# Fitting a helical minibinder to an anti-sigma factor antagonist

A helical protein surface that mixes nonpolar and polar side chains poses a double problem: a binder must shield the hydrocarbon from water while supplying partners for any polar groups it buries. Here the target is an anti-sigma factor antagonist from Anaerolineae, possibly one domain of the protein, and the binder has 77 residues. All structures and judgments of binding below come from computation, not experiment.

Target sequence: MTANKLEVTVHYQPNAAVFDLSGELTALAGEALQAAYGAAENQNPEVIFLNFASVDYINSTGIAAIISLLARARQANRSLMAYGLRPFYAELFEVAGLANYMPILSAEADLLEPA

Starting binder: MAEEKRDRLEKAFRRFKAFLRRVFRRLIELFIRPDDNGGDDDWEDFYEDIEKVREKFSELLAEEDELLAEFLRERRR

Computed backbone of the complex, before any changes:
């Protein structure tokens, strides 16, 4: 449910995994994200979508956790994509350099049109 | 001009962005483009290095994170 710590729910689509993130993306998020990735990689997804719609706080250690996840995905030739991110946090991901390696979708419609 | 609060918010946000650019851009350059440096074990080393950065800069990260939280509370409307 809702909590201050990050909860990650993984569900699957053809060739993709979706990580529904809920709560706060902070220092404790790293373990939850890596555990979700470990479970998802068994399905060998080509892309992992990170759903930030229920994330109401992201700080610098949370961004570091996303960087670590991105590095792991890219080494396995998987794409990471983010959606539901508030524009303020999207700017922070851009400043940190993440946006060049993890596309940030501006609306749910972009996810629903996977073409 | 009623820039006093806006100037403080912009300065805090600019500082936070400079911190992100200084620290995390370098981490991304070192670890997300690592083809010359590694194999499968590189992600575990990268994860450990991120933990070491967090530990080494824990007070700085906490200060910057508190500035960000204050900024966001003022802009959550």
């Amino acid at each position: 449910m809702t909590a201050n710590k990050l909860e990650v729910t993984v569900h699957y689509q053809p060739n993709a995994a979706v990580f529904d993130l809920s709560g706060e993306l902070t220092a404790l998020a790293g373990e939850a994200l890596q555990a979700a990735y470990g479970a998802a990689e068994n399905q060998n997804p080509e892309v992992i979508f990170l759903n930030f719609a229920s994330v109401d706080y992201i700080n610098s250690t949370g961004i570091a956790a996303i960087i670590s996840l991105l590095a792991r995905a890219r080494q396995a030739n998987r794409s990471l994509m983010a959606y539901g991110l508030r524009p303020f946090y999207a700017e922070l991901f851009e400043v940190a350099g993440l946006a060049n390696y993890m596309p940030i979708l501006s609306a749910e419609a972009d996810l629903l049109e996977p073409a | 001009m009623a820039e006093e609060k806006r100037d403080r918010l912009e300065k805090a946000f600019r500082r936070f962005k400079a911190f992100l650019r200084r620290v995390f851009r370098r981490l991304i350059e070192l670890f997300i483009r690592p083809d010359d440096n590694g194999g499968d074990d590189d992600w575990e080393d990268f994860y450990e290095d991120i933990e070491k950065v967090r530990e080494k800069f824990s007070e700085l990260l906490a200060e910057e994170d508190e500035l960000l939280a204050e900024f966001l509370r003022e802009r959550r409307r």

The binder presents two helices. From helix 1, Phe13, Phe16, Leu20 and Phe24 cover a nonpolar stretch that includes target Ile63, Ile67, Phe88 and Leu92. Helix 2 runs back from target Gln75 toward target Tyr57. Each round alters the best design so far and is compared with it. Substitutions always refer to the binder.

## Round 1: p.Leu61Asp

Leu61, in helix 2, rests against target Thr61. Replacing it with aspartate is predicted to be harmful, and the complex can no longer be modelled reliably. Exchanging a nonpolar contact for a charge may be costly in this setting.

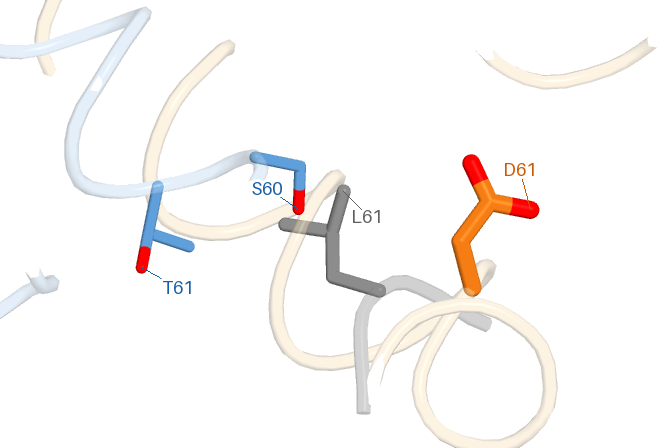
The p.Leu61Asp substitution beside target Ser60 and Thr61, with the old side chain gray, the new one orange and target residues blue. These views use one predicted model apiece and draw its polar contacts as dashes; the text goes by what most predictions agree on, which may be fewer bonds.

## Round 2: p.Leu72Phe

Late in helix 2, Leu72 meets target Tyr57, Phe88 and Tyr89. Adding another ring to this aromatic cluster is predicted to be harmful. No dependable binding arrangement emerges, perhaps because phenylalanine is too bulky or rigid for the space.

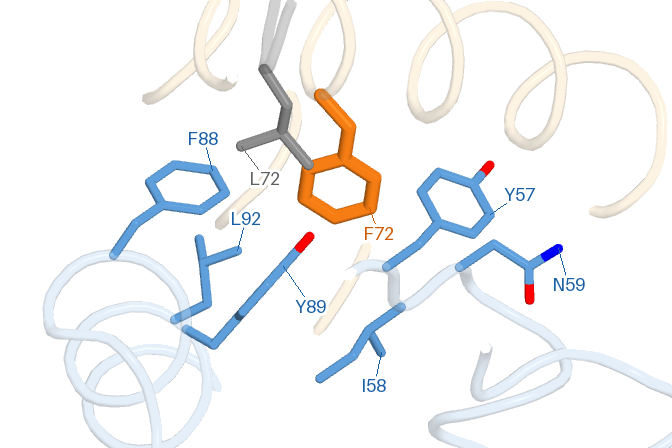
The p.Leu72Phe substitution near target Tyr57, Phe88 and Tyr89.

## Round 3: p.Asp35Glu + p.Trp43Met

Asp35, ending helix 1, has no regular partner, while Trp43 in helix 2 lies against target Arg72 and makes a backbone hydrogen bond with target Gln75. The pair is predicted to be harmful and leaves the binder's placement uncertain. Losing the broad indole ring is a plausible cause, though the effects are not separated.

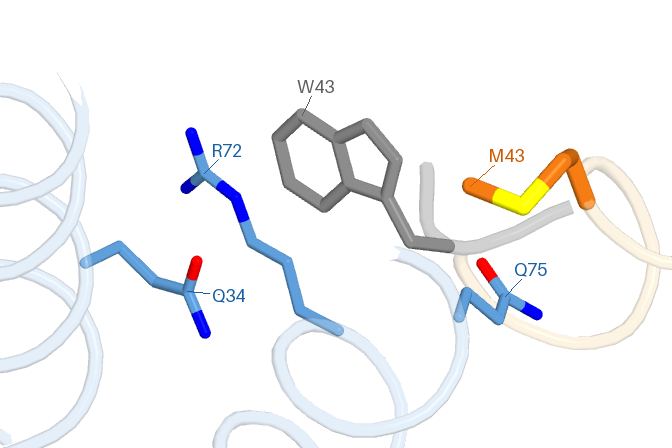
The p.Trp43Met variant overlaid on the earlier pose, near target Arg72 and Gln75.

## Round 4: p.Ile32Met + p.Tyr47Lys

Ile32 in helix 1 contacts target Leu70, Ala71, Arg74 and Tyr101, and Tyr47 in helix 2 contacts target Gln34. Together, the substitutions are predicted to be harmful. No reliable complex forms in the model. Both introduce flexible chains where stiffer ones may have held the fit.

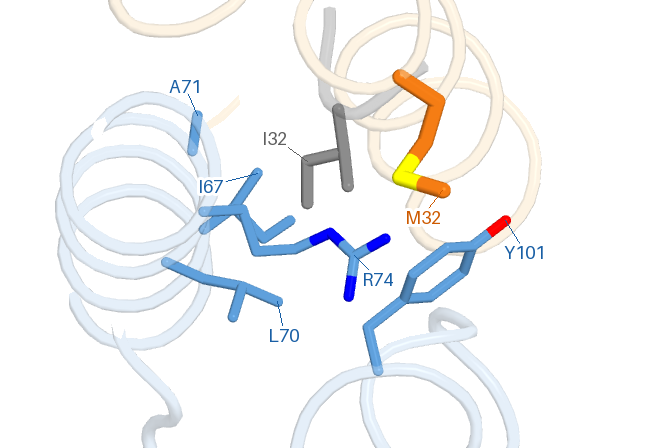
The p.Ile32Met variant overlaid on the earlier pose, near target Leu70, Ala71, Arg74 and Tyr101.

## Round 5: p.Ile28Leu + p.Leu61Asp

Ile28 in helix 1 sits among target Ile67, Gly97, Leu98 and Tyr101, and Leu61 touches target Thr61. This combination is predicted to be harmful, again without a trustworthy pose. Asp61 alone had that effect, so little is learned about Leu28. The starting binder remains the best design so far.

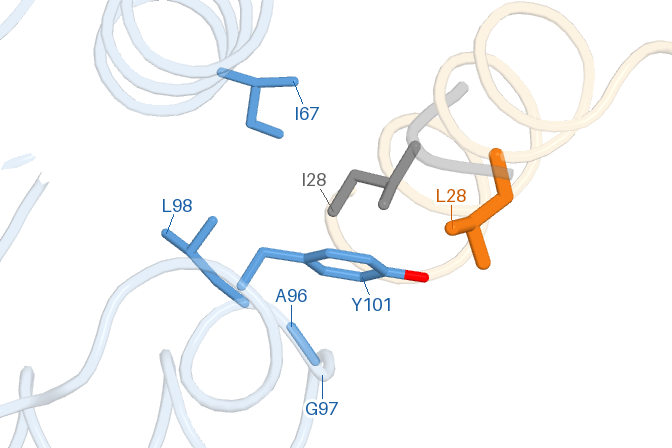
The p.Ile28Leu substitution near target Ile67, Gly97, Leu98 and Tyr101.

## Round 6: p.Asp40Gly + p.Ile50His

In helix 2, Asp40 grazes target Gln75, and Ile50 only brushes target Ala64 and Ser68. The pair is predicted to be harmless but brings no clear gain, and is not kept. Gly40 stays peripheral, while His50 hydrogen-bonds to target Ser68 and the backbone of target Ala64. Contacts with target Tyr57 and Tyr89 are lost elsewhere, possibly offsetting these bonds.

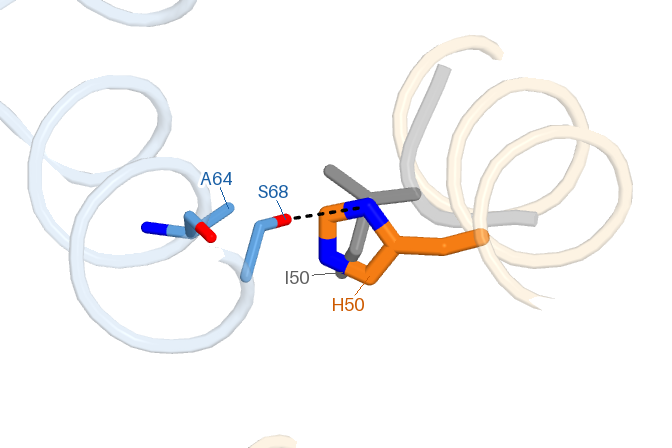
The p.Ile50His substitution beside target Ala64 and Ser68.

## Round 7: p.Pro34Ala + p.Leu61Asp

Pro34, near the end of helix 1, makes no lasting target contact, and Leu61 rests on target Thr61. The two substitutions are predicted to be strongly helpful, and both enter the best design so far.

Ala34 still has no steady partner, and Asp61 only skims target Ala27, Asn59 and Thr61. The interface shifts around them: binder Leu20 gains target Val95, binder Leu27 gains target Ile67, and binder Phe31 reaches target Leu70, which binder Ile32 gives up. Proline lacks the amide hydrogen that helices use, so removing it may let helix 1 settle differently. Asp61 alone was unfavorable, which points to Ala34 or the combination, but Ala34 is never tested alone.

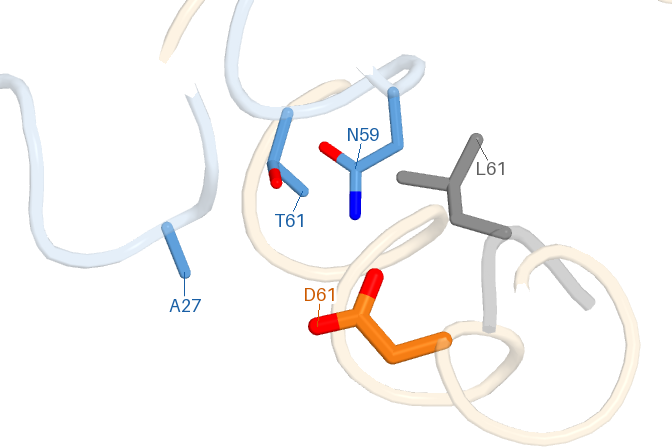
The p.Leu61Asp substitution near target Ala27, Asn59 and Thr61, with the old binder overlaid on the new pose.

## Round 8: p.Ile32Ala

Binder Ile32 now leans on target Tyr101. Trimming it to alanine is predicted to be very harmful, leaving no credible docking arrangement. A methyl group probably cannot provide the nonpolar surface that isoleucine offers the ring.

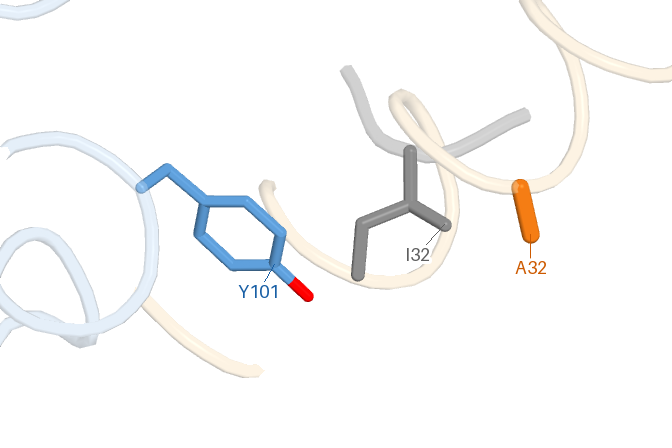
The p.Ile32Ala variant overlaid on the earlier pose, beside target Tyr101.

## Round 9: p.Lys17Gly + p.Arg54Lys

Lys17 in helix 1 forms a salt bridge with target Glu91 and lies along target Val95. Arg54 in helix 2 grazes target Thr61 and Ala64. The prediction is that the pair is severely harmful, with the binder's position unresolved. Gly17 is the likelier cause, since it removes a charge and a nonpolar stem and favors helices poorly, but it is not isolated.

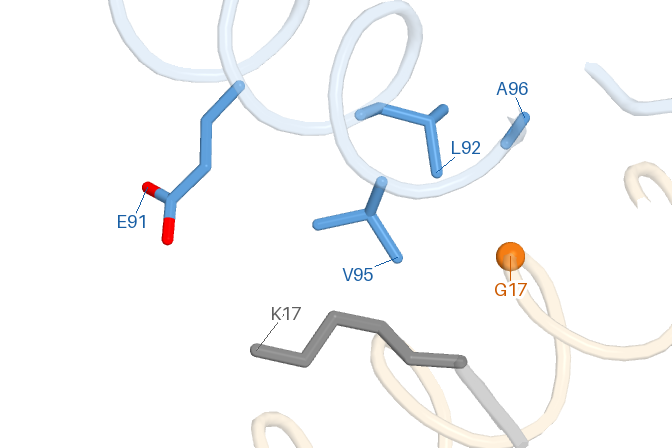
The p.Lys17Gly substitution near target Glu91 and Val95.

## Round 10: p.Ile50His

In the current design, Ile50 touches target Ile67 and Ser68. Histidine here is predicted to be helpful and is carried forward. It fits against target Ala64 and Ser68 and hydrogen-bonds to the Ala64 backbone, so its flat, polar ring appears to suit this patch of small residues. The contrast with round 6 may reflect the shifted interface or the absence of Gly40.

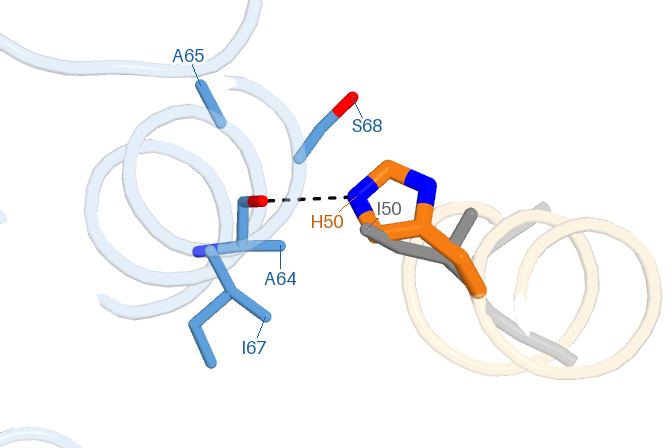
The p.Ile50His substitution near target Ala64, Ile67 and Ser68.

## Round 11: p.Phe24Leu

Phe24, central in helix 1, spans target Ile63, Ala64, Ile67 and Ala96. Leucine is predicted to be harmful. It keeps target Ile63 and Ala64 and adds Ser60, but loses Ile67 and Ala96. The smaller side chain apparently underfills this nonpolar hollow, although contacts also shift elsewhere.

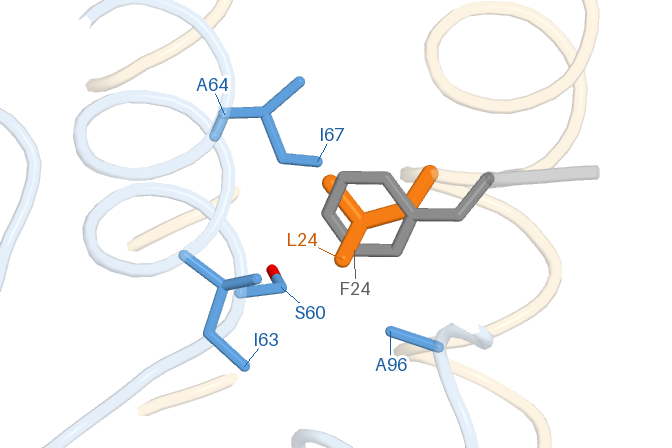
The p.Phe24Leu substitution among target Ile63, Ala64, Ile67 and Ala96.

## Round 12: p.Tyr47Thr

Binder Tyr47 now covers target Ala71 and hydrogen-bonds to target Gln75. A switch to threonine is predicted to be very harmful, and no convincing pose remains. Threonine retains a hydroxyl but probably lacks the reach to make either interaction.

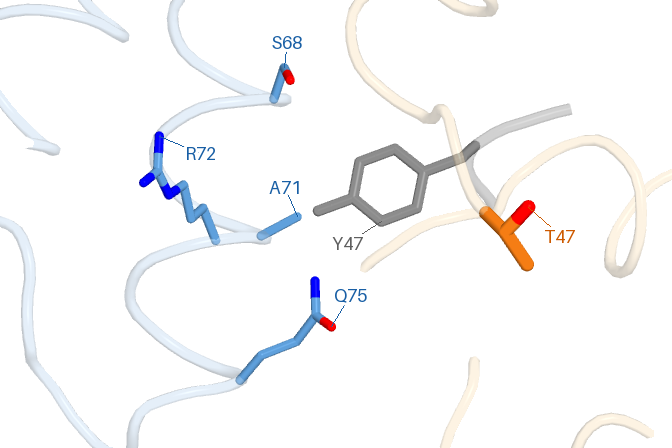
The p.Tyr47Thr variant overlaid on the earlier pose, near target Ala71 and Gln75.

## Round 13: p.Asp35Glu + p.Phe57Leu

Binder Asp35 now forms a salt bridge with target Arg74, and Phe57 in helix 2 touches target Ser60. The pair is predicted to be helpful, and both join the best design so far. Glu35 preserves the salt bridge, while Leu57 contacts target Ser60 and Thr61. Binder Phe16 gains target Leu92, though binder Leu72 loses target Tyr57 and Tyr89. A longer acid or a less bulky hydrophobe could ease the fit, but neither can be credited alone.

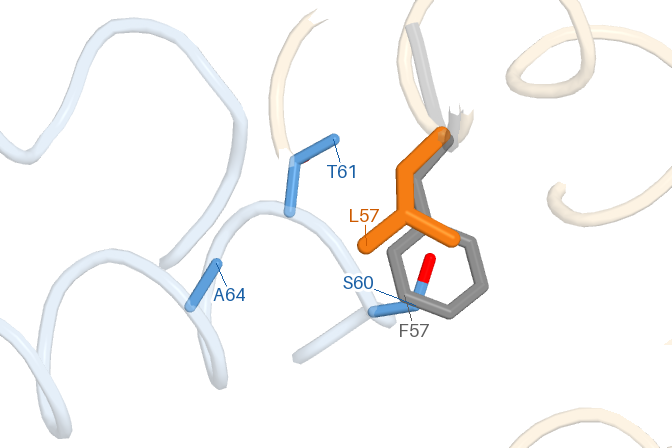
The p.Phe57Leu substitution beside target Ser60 and Thr61.

## Round 14: p.Phe46Val + p.Glu64Asp

In helix 2, Phe46 covers target Ile67 and Ala71, while Glu64 lies against target Asn59 and hydrogen-bonds to the side chain and backbone of target Ser60. Shortening both is predicted to be severely harmful. The modelled complex becomes unreliable, perhaps because valine leaves a gap, aspartate falls short of its partners, or both.

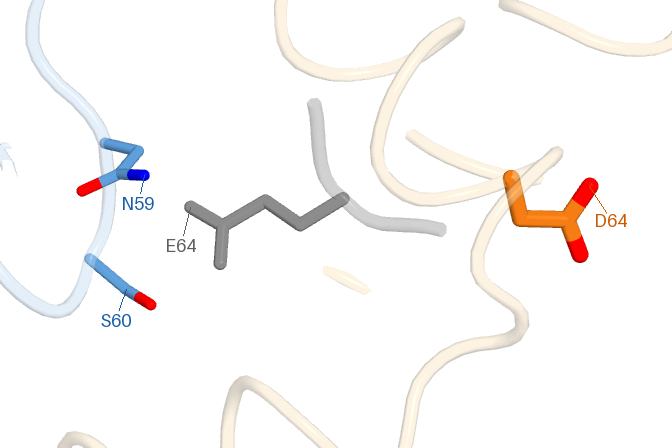
The p.Glu64Asp variant overlaid on the earlier pose, near target Asn59 and Ser60.

## Round 15: p.His50Leu

Binder His50 contacts target Ala64 and Ser68, with a hydrogen bond to the Ala64 backbone. Leucine is predicted to be harmless, giving about the same result, and histidine stays. Leu50 touches target Ser68, and binder Ile28 regains contact with target Gly97. The hydrogen bond thus seems dispensable. Histidine's earlier advantage may owe more to shape, since both it and leucine lack isoleucine's branch next to the backbone.

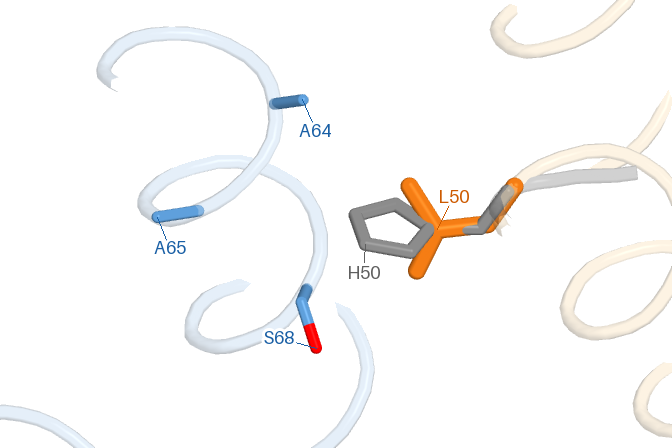
The p.His50Leu substitution beside target Ala64 and Ser68.

## Round 16: p.Ile28Leu + p.Arg54Ala

Binder Ile28 now only brushes target Ile67, Ala96, Gly97 and Tyr101, and binder Arg54 grazes target Thr61. These substitutions are predicted to be harmless, with no real improvement, and are not adopted. Leu28 sits more firmly against target Ile67, Gly97 and Tyr101, while Ala54 remains marginal. Both positions may be tolerant, or their effects may cancel.

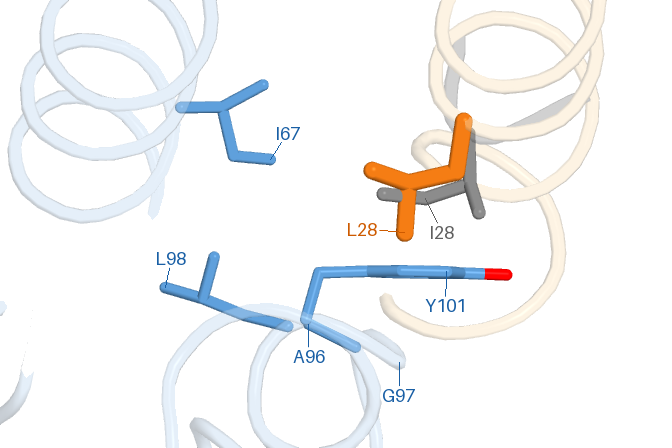
The p.Ile28Leu substitution near target Ile67, Ala96, Gly97 and Tyr101.

## Round 17: p.Arg21Val + p.Ser58Ala

Arg21 in helix 1 lies against target Val95, and Ser58 in helix 2 skims target Thr61. Changing both is predicted to be very harmful. Ala58 stays at the fringe, and Val21 only grazes target Leu92 and Val95. Binder Phe24 picks up new neighbors, but binder Phe13 and Phe16 lose target Leu92 and binder Lys17 loses target Val95, suggesting that helix 1 has slipped.

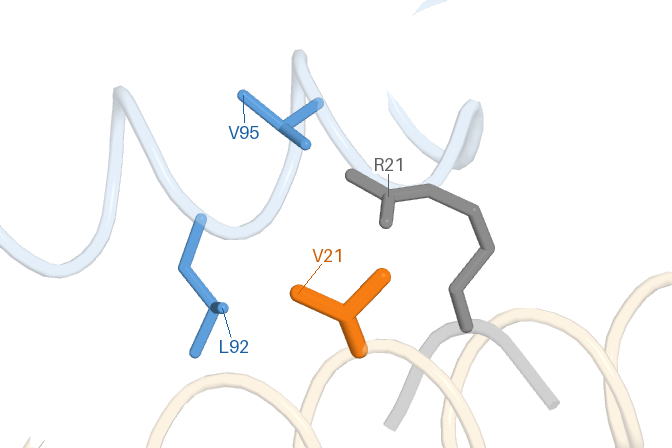
The p.Arg21Val substitution near target Leu92 and Val95.

## Round 18: p.Arg21Val

Here Arg21, the neighbor of target Val95, is replaced on its own. Valine is predicted to be very harmful, enough to account for the previous result. It still touches target Val95, yet binder Phe13, Phe16 and Lys17 lose the same contacts as before. That local contact does not explain the outcome. Arginine's length, charge or greater helix preference may keep helix 1 in position.

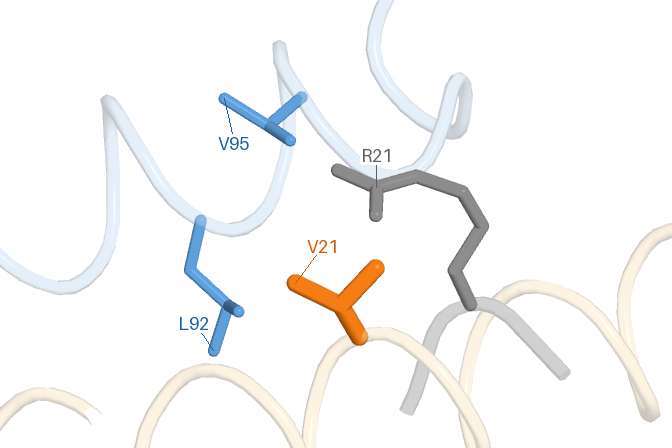
The p.Arg21Val substitution beside target Leu92 and Val95.

## Round 19: p.Arg21Gln + p.Phe46Leu

Binder Arg21 contacts target Val95, and binder Phe46 covers target Ile67 and Ala71. This pair is predicted to be severely harmful, with no well-defined pose. Either smaller side chain could be responsible, so the result fits a preference for arginine and phenylalanine without establishing each one.

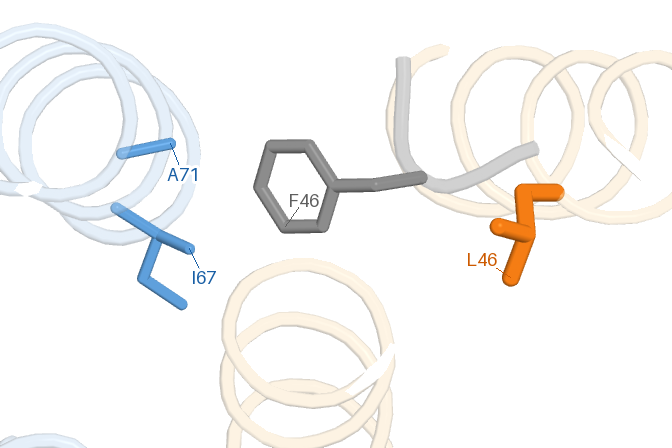
The p.Phe46Leu variant overlaid on the earlier pose, near target Ile67 and Ala71.

## The resulting design

The overall best is the design from round 13, carrying p.Pro34Ala + p.Asp35Glu + p.Ile50His + p.Phe57Leu + p.Leu61Asp. Its interface is modelled with confidence, and it is predicted to bind far better than the starting design.

Final binder: MAEEKRDRLEKAFRRFKAFLRRVFRRLIELFIRAEDNGGDDDWEDFYEDHEKVREKLSELDAEEDELLAEFLRERRR

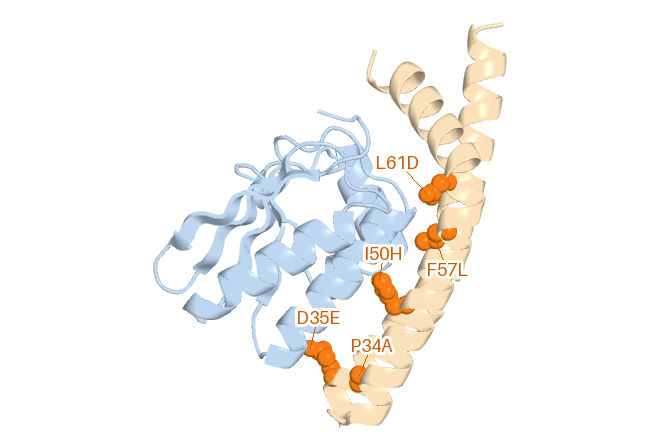
The whole final complex, with the target pale blue, the binder pale orange and side chains that differ from the start as orange spheres.

## What this target asks of a binder

The predictions favor broad nonpolar coverage from helix 1. Binder Phe13, Phe16 and Leu20 gather around target Leu92, Phe24 fills the hollow by target Ile63 and Ile67, and Phe31 and Ile32 meet target Tyr101. Long charged residues border this core: binder Lys17 pairs with target Glu91, Glu35 pairs with target Arg74, and Arg21 lies against target Val95.

On helix 2, the favored design places aromatic Trp43, Phe46 and Tyr47 around target Ala71, with Tyr47 reaching target Gln75. Binder position 50 accepts histidine or leucine. Binder Glu64 and Asp65 offer hydrogen bonds to target Tyr57, Asn59 and Ser60, while binder Leu68, Phe71 and Leu72 cover target Phe88.

Single substitutions argue against shrinking binder Phe24, Ile32 or Tyr47, placing valine at 21, or, in the starting design at least, enlarging Leu72 to phenylalanine. The case for retaining binder Lys17, Trp43, Phe46 and Glu64 rests on paired changes and is less certain. The predictions also favor a helix 1 without proline at 34, though only in combination with Asp61, a residue that is unfavorable when introduced alone.